Interviewer: The target is a DUF3024 domain-containing protein from Flexivirga: MVWRRKIPETDVARLQRWCDSKVPPGARHEVRIEYHIRGAFVTLCESRPHWSGDGGWTHRKFFQLRYYEDERQWGLYYYKPYTDRWGRYARGGVHSGSMVQMLEEVDFNSGRIFSDRF

The starting binder is a 123-residue nanobody: QLQLVETGGGLVKPGGSLRLSCVVSGFPVRFATMAWVRQAPGKELEWVSSINGLFSSTYYEDSVKGRFTISTDNAKNTLYLQMSSLKPEDTAVYYCARARGFDGYNIGALDHWGQGTQVTVSS

Co-folded model of the target and the binder:
């Protein structure tokens, strides 16, 4: 159901602002932070032009946000590229929380050892 | 007017250290995939290290892991390679380059190159 989302519209707006803050408009021909919403699942991708220069783009999954409607909280998951699976993010004792809290964890932990698995 | 200029090469004894710099103009390194590539005398180009600037994800060829560190200074738009515990096998011309996409290890993806700087490790 495309017109009905399981996630708060205010959190989608927060996510959009976060993505926009990562890459200014003038750099978006080189790199983008994109997201895809499917039900209560939000998948974050870093996207860059294909190495061949053919006009295509390569998309790299790195985190997924999952909304728990009953608790009105988000969980954070990291992408495991070798198995094509998601693992639950729990570093620093943060297991779930607000969209803002989850995006702060992404900012803090991006580029760390476990992100080399992407 | 994209330009990459390497400096910091030189002669050093085994076990020594050098810091290579690559000053970039024409694009921000913060958003780029950047790489260091080397060519030893009589050998083919060899990828050494790369960085995806947005999240500062770093990658290293096995023989340099733990000895070399790639980094950027976004304010100076400069890429660095800190080399320590240098060995005679590290003797080469070192190039900085920009890659299309994510894979700075792919020599075919490197679309802009510096002129190179010579590193010589000898007694």
């Amino acid at each position: 159901m495309v017109w009905r989302r399981k996630i708060p519209e205010t959190d989608v707006a927060r996510l959009q602002r976060w993505c926009d803050s990562k890459v200014p408009p003038g750099a978006r021909h080189e790199v983008r932070i994109e997201y895809h919403i499917r039900g209560a699942f939000v998948t974050l991708c870093e996207s860059r032009p294909h190495w061949s220069g053919d006009g295509g783009w390569t998309h790299r999954k790195f985190f997924q946000l999952r909304y728990y409607e009953d608790e009105r909280q988000w969980g954070l998951y990291y992408y495991k590229p070798y198995t094509d699976r998601w693992g639950r993010y729990a570093r620093g004792g943060v297991h779930s929380g607000s969209m803002v809290q989850m995006l702060e964890e992404v900012d803090f932990n991006s580029g760390r050892i476990f992100s080399d698995r992407f | 007017q994209l330009q990459l200029v390497e400096t910091g090469g030189g002669l050093v004894k085994p076990g020594g250290s050098l810091r290579l710099s690559c000053v970039v103009s024409g694009f921000p390194v913060r958003f780029a995939t950047m790489a260091w590539v080397r060519q030893a005398p009589g050998k083919e180009l060899e990828w050494v290290s790369s960085i995806n600037g947005l999240f500062s994800s770093t990658y290293y060829e096995d023989s340099v892991k733990g000895r070399f560190t790639i980094s950027t200074d976004n304010a100076k738009n400069t890429l660095y390679l800190q080399m320590s515990s240098l060995k005679p096998e590290d003797t080469a011309v070192y190039y900085c380059a920009r890659a299309r996409g994510f894979d700075g290890y792919n020599i075919g993806a490197l679309d802009h190159w510096g002129q190179g700087t010579q590193v010589t490790v000898s007694s």

Where do they meet?

Designer: At a target surface centred on strand residues I33, E46 to P49, T58, R60 and F62, flanked by P24, A27 and V31 and by the loop carrying W51. Numbering is sequential along each chain, not by an antibody scheme. All structures and binding outcomes here are computed estimates, and none has been measured.

On the binder, F31 in CDR1 and L54 and F55 in CDR2 cover mostly nonpolar patches. CDR3 lays F102 across the strands, pairs D103 with target R60, and meets target W51 through R100 and A109.

Interviewer: What is your best estimate for the binder mutant T58V+F102T: does it strengthen, weaken or preserve binding?

Designer: It weakens it greatly, by this estimate. Binder T58 has no stable contact, but F102 rests on target E46, S47, R48, T58 and R60. The mutant cannot be placed reliably. Losing the ring is the likelier cause, though the two substitutions are not separated.

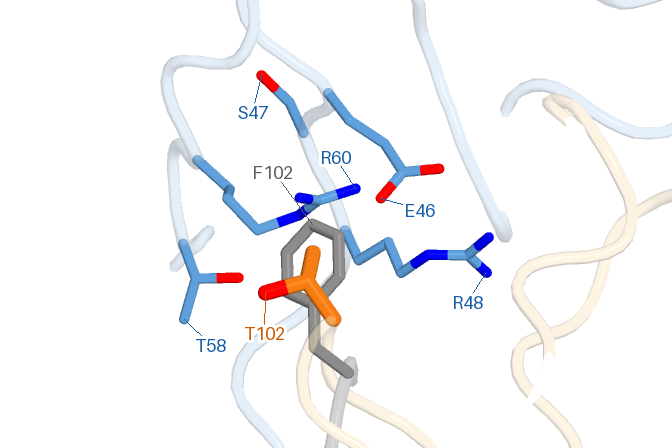
F102T beside target E46, S47, R48, T58 and R60, with the old side chain gray, the new one orange and target residues blue. Here and below, any dashes link polar atoms that lie close in one sampled model; the text follows the consensus of the predictions, so the two can differ.

Interviewer: How would binding shift with L54M+G101E?

Designer: It would likely weaken sharply. Binder L54 lies against target V23, V31 and I33, while G101 forms a backbone-to-backbone hydrogen bond with target P49. No dependable complex emerges. Methionine stays nonpolar but changes shape, and glutamate may crowd a close backbone approach, so either could be responsible.

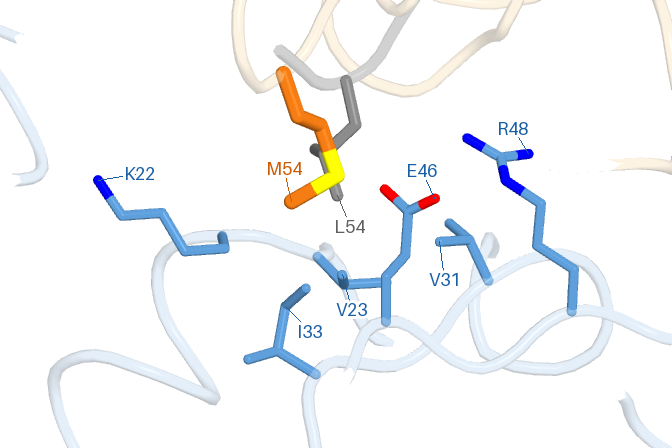
L54M among target V23, V31 and I33.

Interviewer: Relative to the starting design, is F102E alone a tighter or a looser binder?

Designer: Much looser, in the prediction, with no convincing placement. A phenyl ring can lie over the carbon-rich stems of target E46, R48 and R60. Glutamate might seem a good partner for those arginines, but its charge apparently cannot replace that broad packing surface.

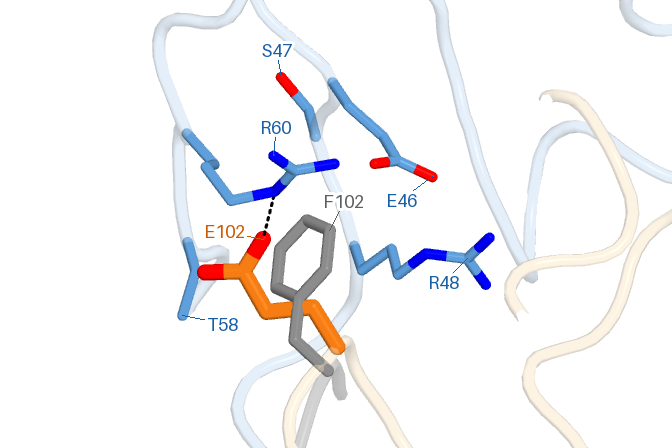
F102E beside target E46, R48 and R60.

Interviewer: Would you classify binding with F31Y+Y59L as increased, decreased or unchanged?

Designer: Increased, as modelled, and this becomes the current lead. Binder Y31 keeps phenylalanine's contacts with target P24, A27 and V31 and the backbone hydrogen bond to target R48. In CDR2, Y59 only grazes target R60, whereas L59 settles against target R117 and F118. That new packing is a plausible source of the gain, but neither substitution is tested alone.

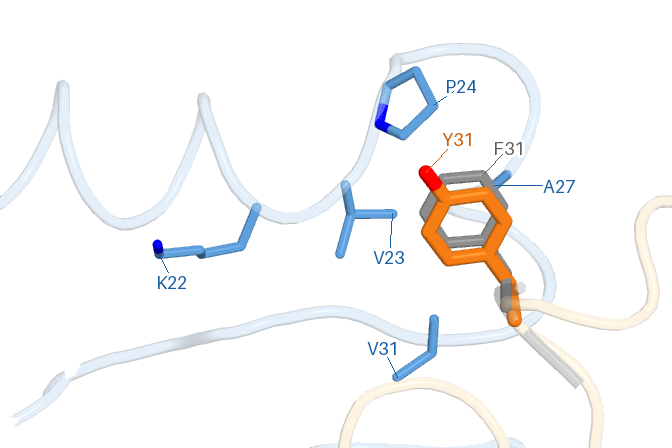
F31Y next to target P24, A27 and V31.

Interviewer: Does adding G101E+F102H to that lead strengthen, weaken or preserve binding?

Designer: It weakens it severely, by this estimate, and the binder's position becomes uncertain. Both the glycine bonded to target P49 and the ring over the strands change. Histidine is aromatic but smaller and more polar than phenylalanine, so it may pack poorly, although the glutamate could also be to blame.

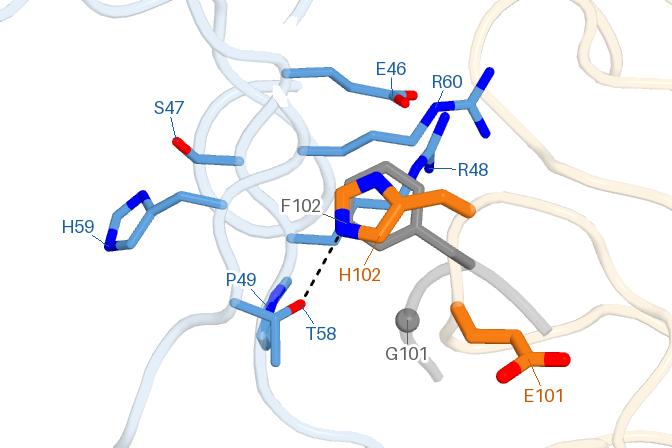
G101E+F102H near target E46, R48, P49 and R60.

Interviewer: What would happen to binding if the binder took on L54Q?

Designer: It would probably fall steeply. In the current lead, L54 contacts target I33, while the mutant has no trustworthy bound arrangement. Glutamine is of similar size, which suggests that the trouble is a polar amide on a hydrophobic patch.

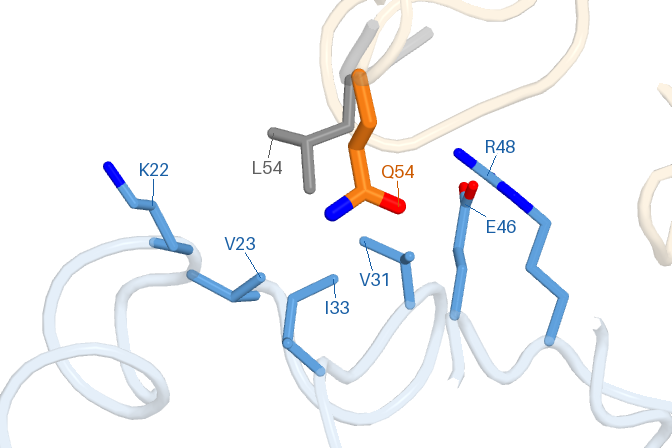
L54Q, overlaid on the earlier design's pose, near target V23, V31 and I33.

Interviewer: Is F55I+R100G tighter or looser than the current lead?

Designer: Far looser, by prediction. Binder F55 contacts target I33, E46, F62 and S110. Binder R100 lies along target W51, S52 and G53 and hydrogen-bonds to the W51 backbone. Isoleucine gives up the flat ring and glycine the whole side chain. With no reliable model of the mutant complex, I cannot apportion the damage.

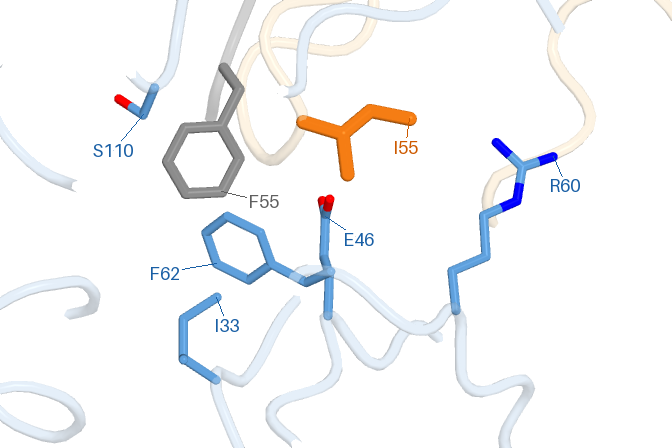
F55I, placed on the earlier design's pose, with target I33, E46, F62 and S110.

Interviewer: How do you classify binding with Y31I+F102R?

Designer: Greatly decreased, as computed, with no settled docking. The binder loses one ring from target P24, A27 and V31 and another from the strands. Arginine also brings positive charge toward target R48 and R60. That could suffice, so this says little about isoleucine at binder position 31.

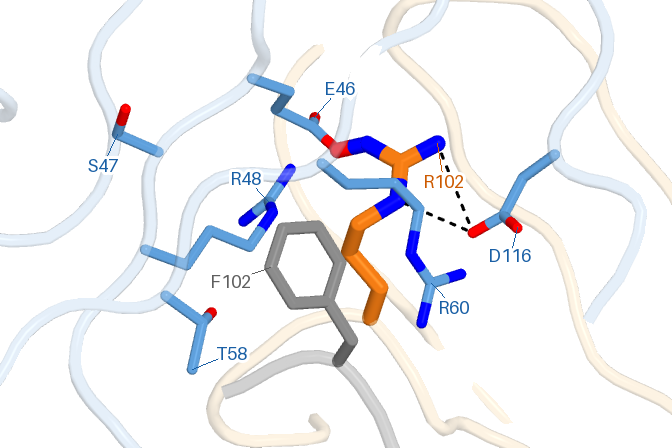
F102R near target E46, R48, R60 and D116.

Interviewer: What is your estimate for F102A?

Designer: Binding weakens drastically, by this estimate, and no credible complex is found. Alanine adds neither charge nor bulk. It simply removes the ring from the target surface around R48 and R60, supporting the idea that the packing itself matters.

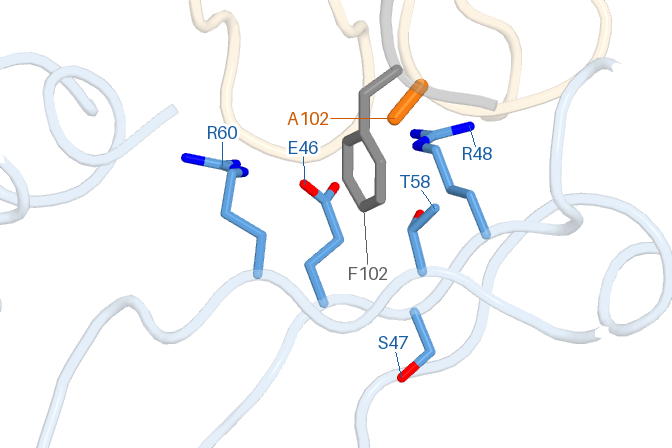
F102A facing target E46, S47, R48, T58 and R60.

Interviewer: How would G53H+N106Y shift binding?

Designer: It would likely weaken a great deal. Binder G53 has no persistent contact, N106 only brushes target W51, and the mutant's placement is unresolved, so contacts do not explain this. Larger side chains might disturb the loops' shapes.

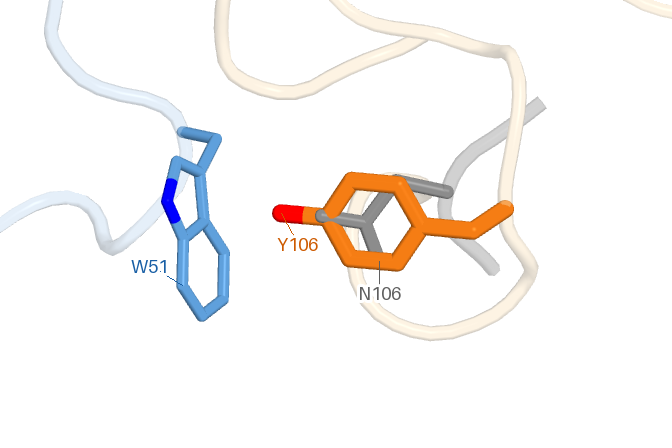
N106Y, superimposed on the earlier design's pose, beside target W51.

Interviewer: Tighter or looser with G101K+N106Y?

Designer: Predicted to be much looser, without a well-defined complex. The lead's glycine bonds to target P49 through its backbone, and lysine might obstruct that approach. Yet N106Y also appears in the previous mutant, and G101 is never changed alone, so a need for glycine remains an inference.

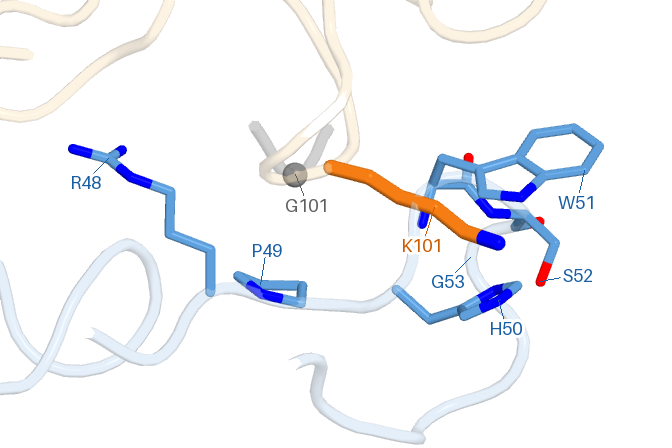
G101K, set on the earlier design's pose, along target R48 to G53.

Interviewer: Is binding increased, decreased or unchanged with L54K+F55H?

Designer: Heavily decreased, according to the model, which cannot position the mutant securely. These neighbours cover the target's hydrophobic patch around I33 and F62. Burying charged or polar groups there is probably costly, in line with L54Q.

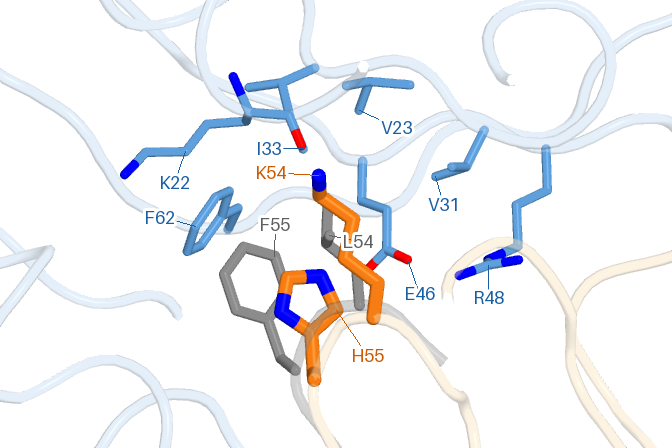
L54K+F55H, overlaid on the earlier design's pose, near target V31, I33, E46 and F62.

Interviewer: Would you expect binder T33I to strengthen, weaken or preserve binding?

Designer: Strengthen, by this estimate, so it joins F31Y+Y59L in the current lead. The CDR1 threonine scarcely reaches target R48, while isoleucine packs against it, plausibly because a larger nonpolar side chain suits the arginine's stem. Binder N52 and S57 also gain contact with target F118, so a wider adjustment may contribute.

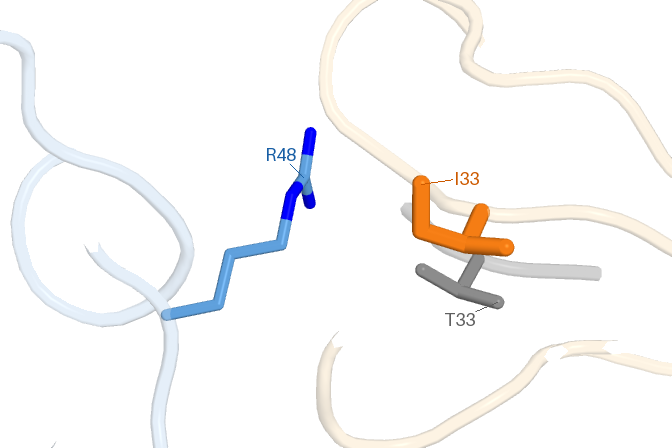
T33I beside target R48.

Interviewer: How would binding respond to F102E+D103W?

Designer: It would likely weaken. A complex is still predicted, but binder E102 leaves the strands for target W51, and W103 meets target F118 in place of the salt bridge to target R60. The hydrogen bonds from binder R100 and G101 to the target backbone disappear, as does binder F55's contact with target E46. The new packing seems a poor exchange for the original seating of CDR3.

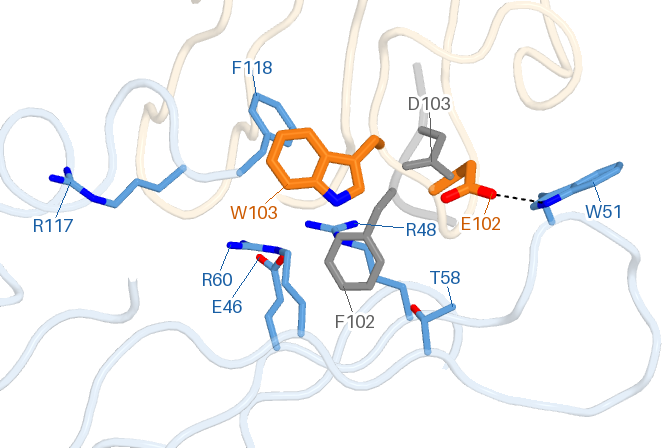
F102E+D103W with target R48, W51, R60 and F118.

Interviewer: Compared with the current lead, is Y31H tighter or looser?

Designer: Far looser, as predicted, with no dependable fit. Phenylalanine and tyrosine both sit on target P24, A27 and V31. Histidine could in principle keep the backbone hydrogen bond, so I suspect that its smaller, more polar ring covers this nonpolar patch inadequately.

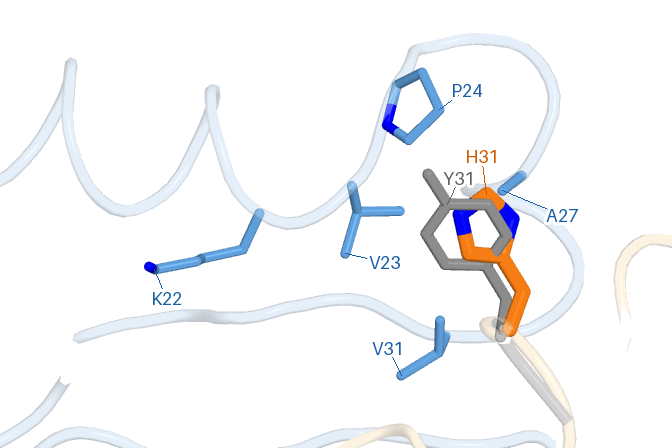
Y31H, placed on the earlier design's pose, near target P24, A27 and V31.

Interviewer: How would you classify the effect of S57G+N106T on binding?

Designer: Decreased, in the prediction. Binder S57 rests on target F118, whereas G57 only skims target F114 and F118, and T106 loses the faint contact with target W51. Binder G101's hydrogen bond and D103's salt bridge also vanish. These peripheral substitutions may shift the loops, though their separate effects are unknown.

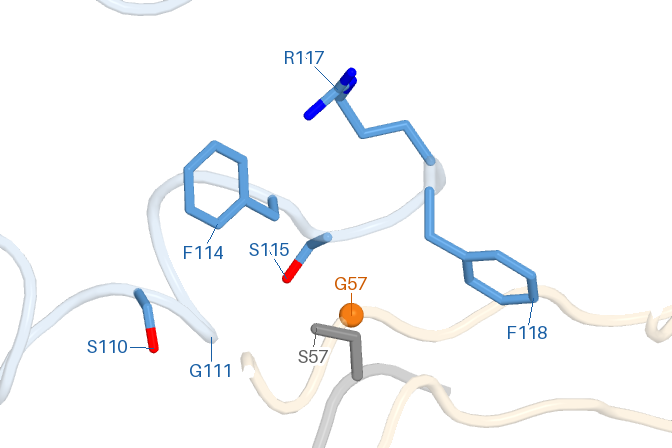
S57G near target F114, S115, R117 and F118.

Interviewer: Does V29L+A32L strengthen, weaken or preserve binding?

Designer: It strengthens it, by this estimate, and both substitutions are kept. Binder position 29 has no lasting target contact before or after. Binder A32 hardly meets target R48, while L32 packs against target E30. Binder F27 also gains target A27 and H29, although S57 loses target F118. The larger side chains may help CDR1 settle against the target helix, but neither can take sole credit.

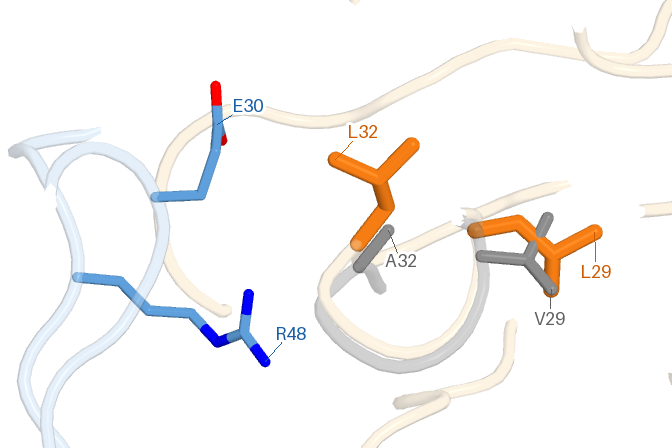
V29L+A32L with target E30 and R48.

Interviewer: Which design comes out best overall?

Designer: The one carrying V29L+F31Y+A32L+T33I+Y59L. It is predicted to bind far better than the start, with a confidently modelled interface. Its sequence is: QLQLVETGGGLVKPGGSLRLSCVVSGFPLRYLIMAWVRQAPGKELEWVSSINGLFSSTLYEDSVKGRFTISTDNAKNTLYLQMSSLKPEDTAVYYCARARGFDGYNIGALDHWGQGTQVTVSS

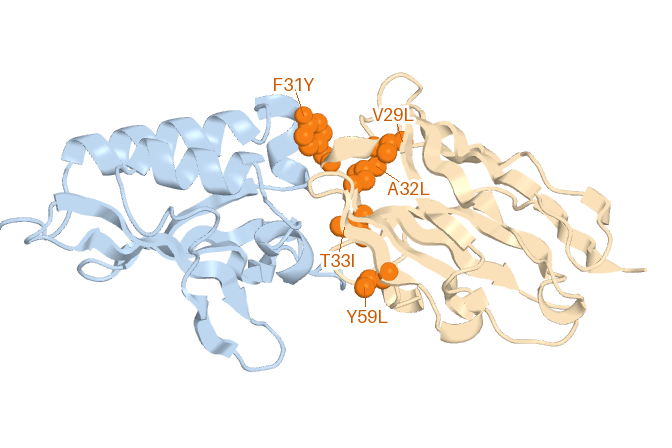
The whole final complex, with the target pale blue, the binder pale orange and side chains that differ from the start as orange spheres.

Interviewer: What does this target want from a binder?

Designer: The predictions favor broad nonpolar packing, even against charged target residues. Single substitutions give the clearest evidence: phenylalanine at binder position 102 over the strands, leucine at 54 by target V31 and I33, and isoleucine at 33 against target R48. Position 31 suits tyrosine or phenylalanine over target P24, A27 and V31.

Paired substitutions give less direct support for binder F55 near target F62, for leucines at 29, 32 and 59, and for preserving CDR3's polar links: R100 to the target W51 backbone, G101 to target P49 and D103 to target R60. The final model also has binder N52 hydrogen-bonding to target E46 and R48, and binder R98 forming a salt bridge with target E30, though neither position is varied.

The predictions argue against removing the binder's F102 ring, putting polar side chains at 54 or histidine at 31, and probably against adding bulk at 101. They favor keeping that core intact while extending hydrophobic contact around its edges.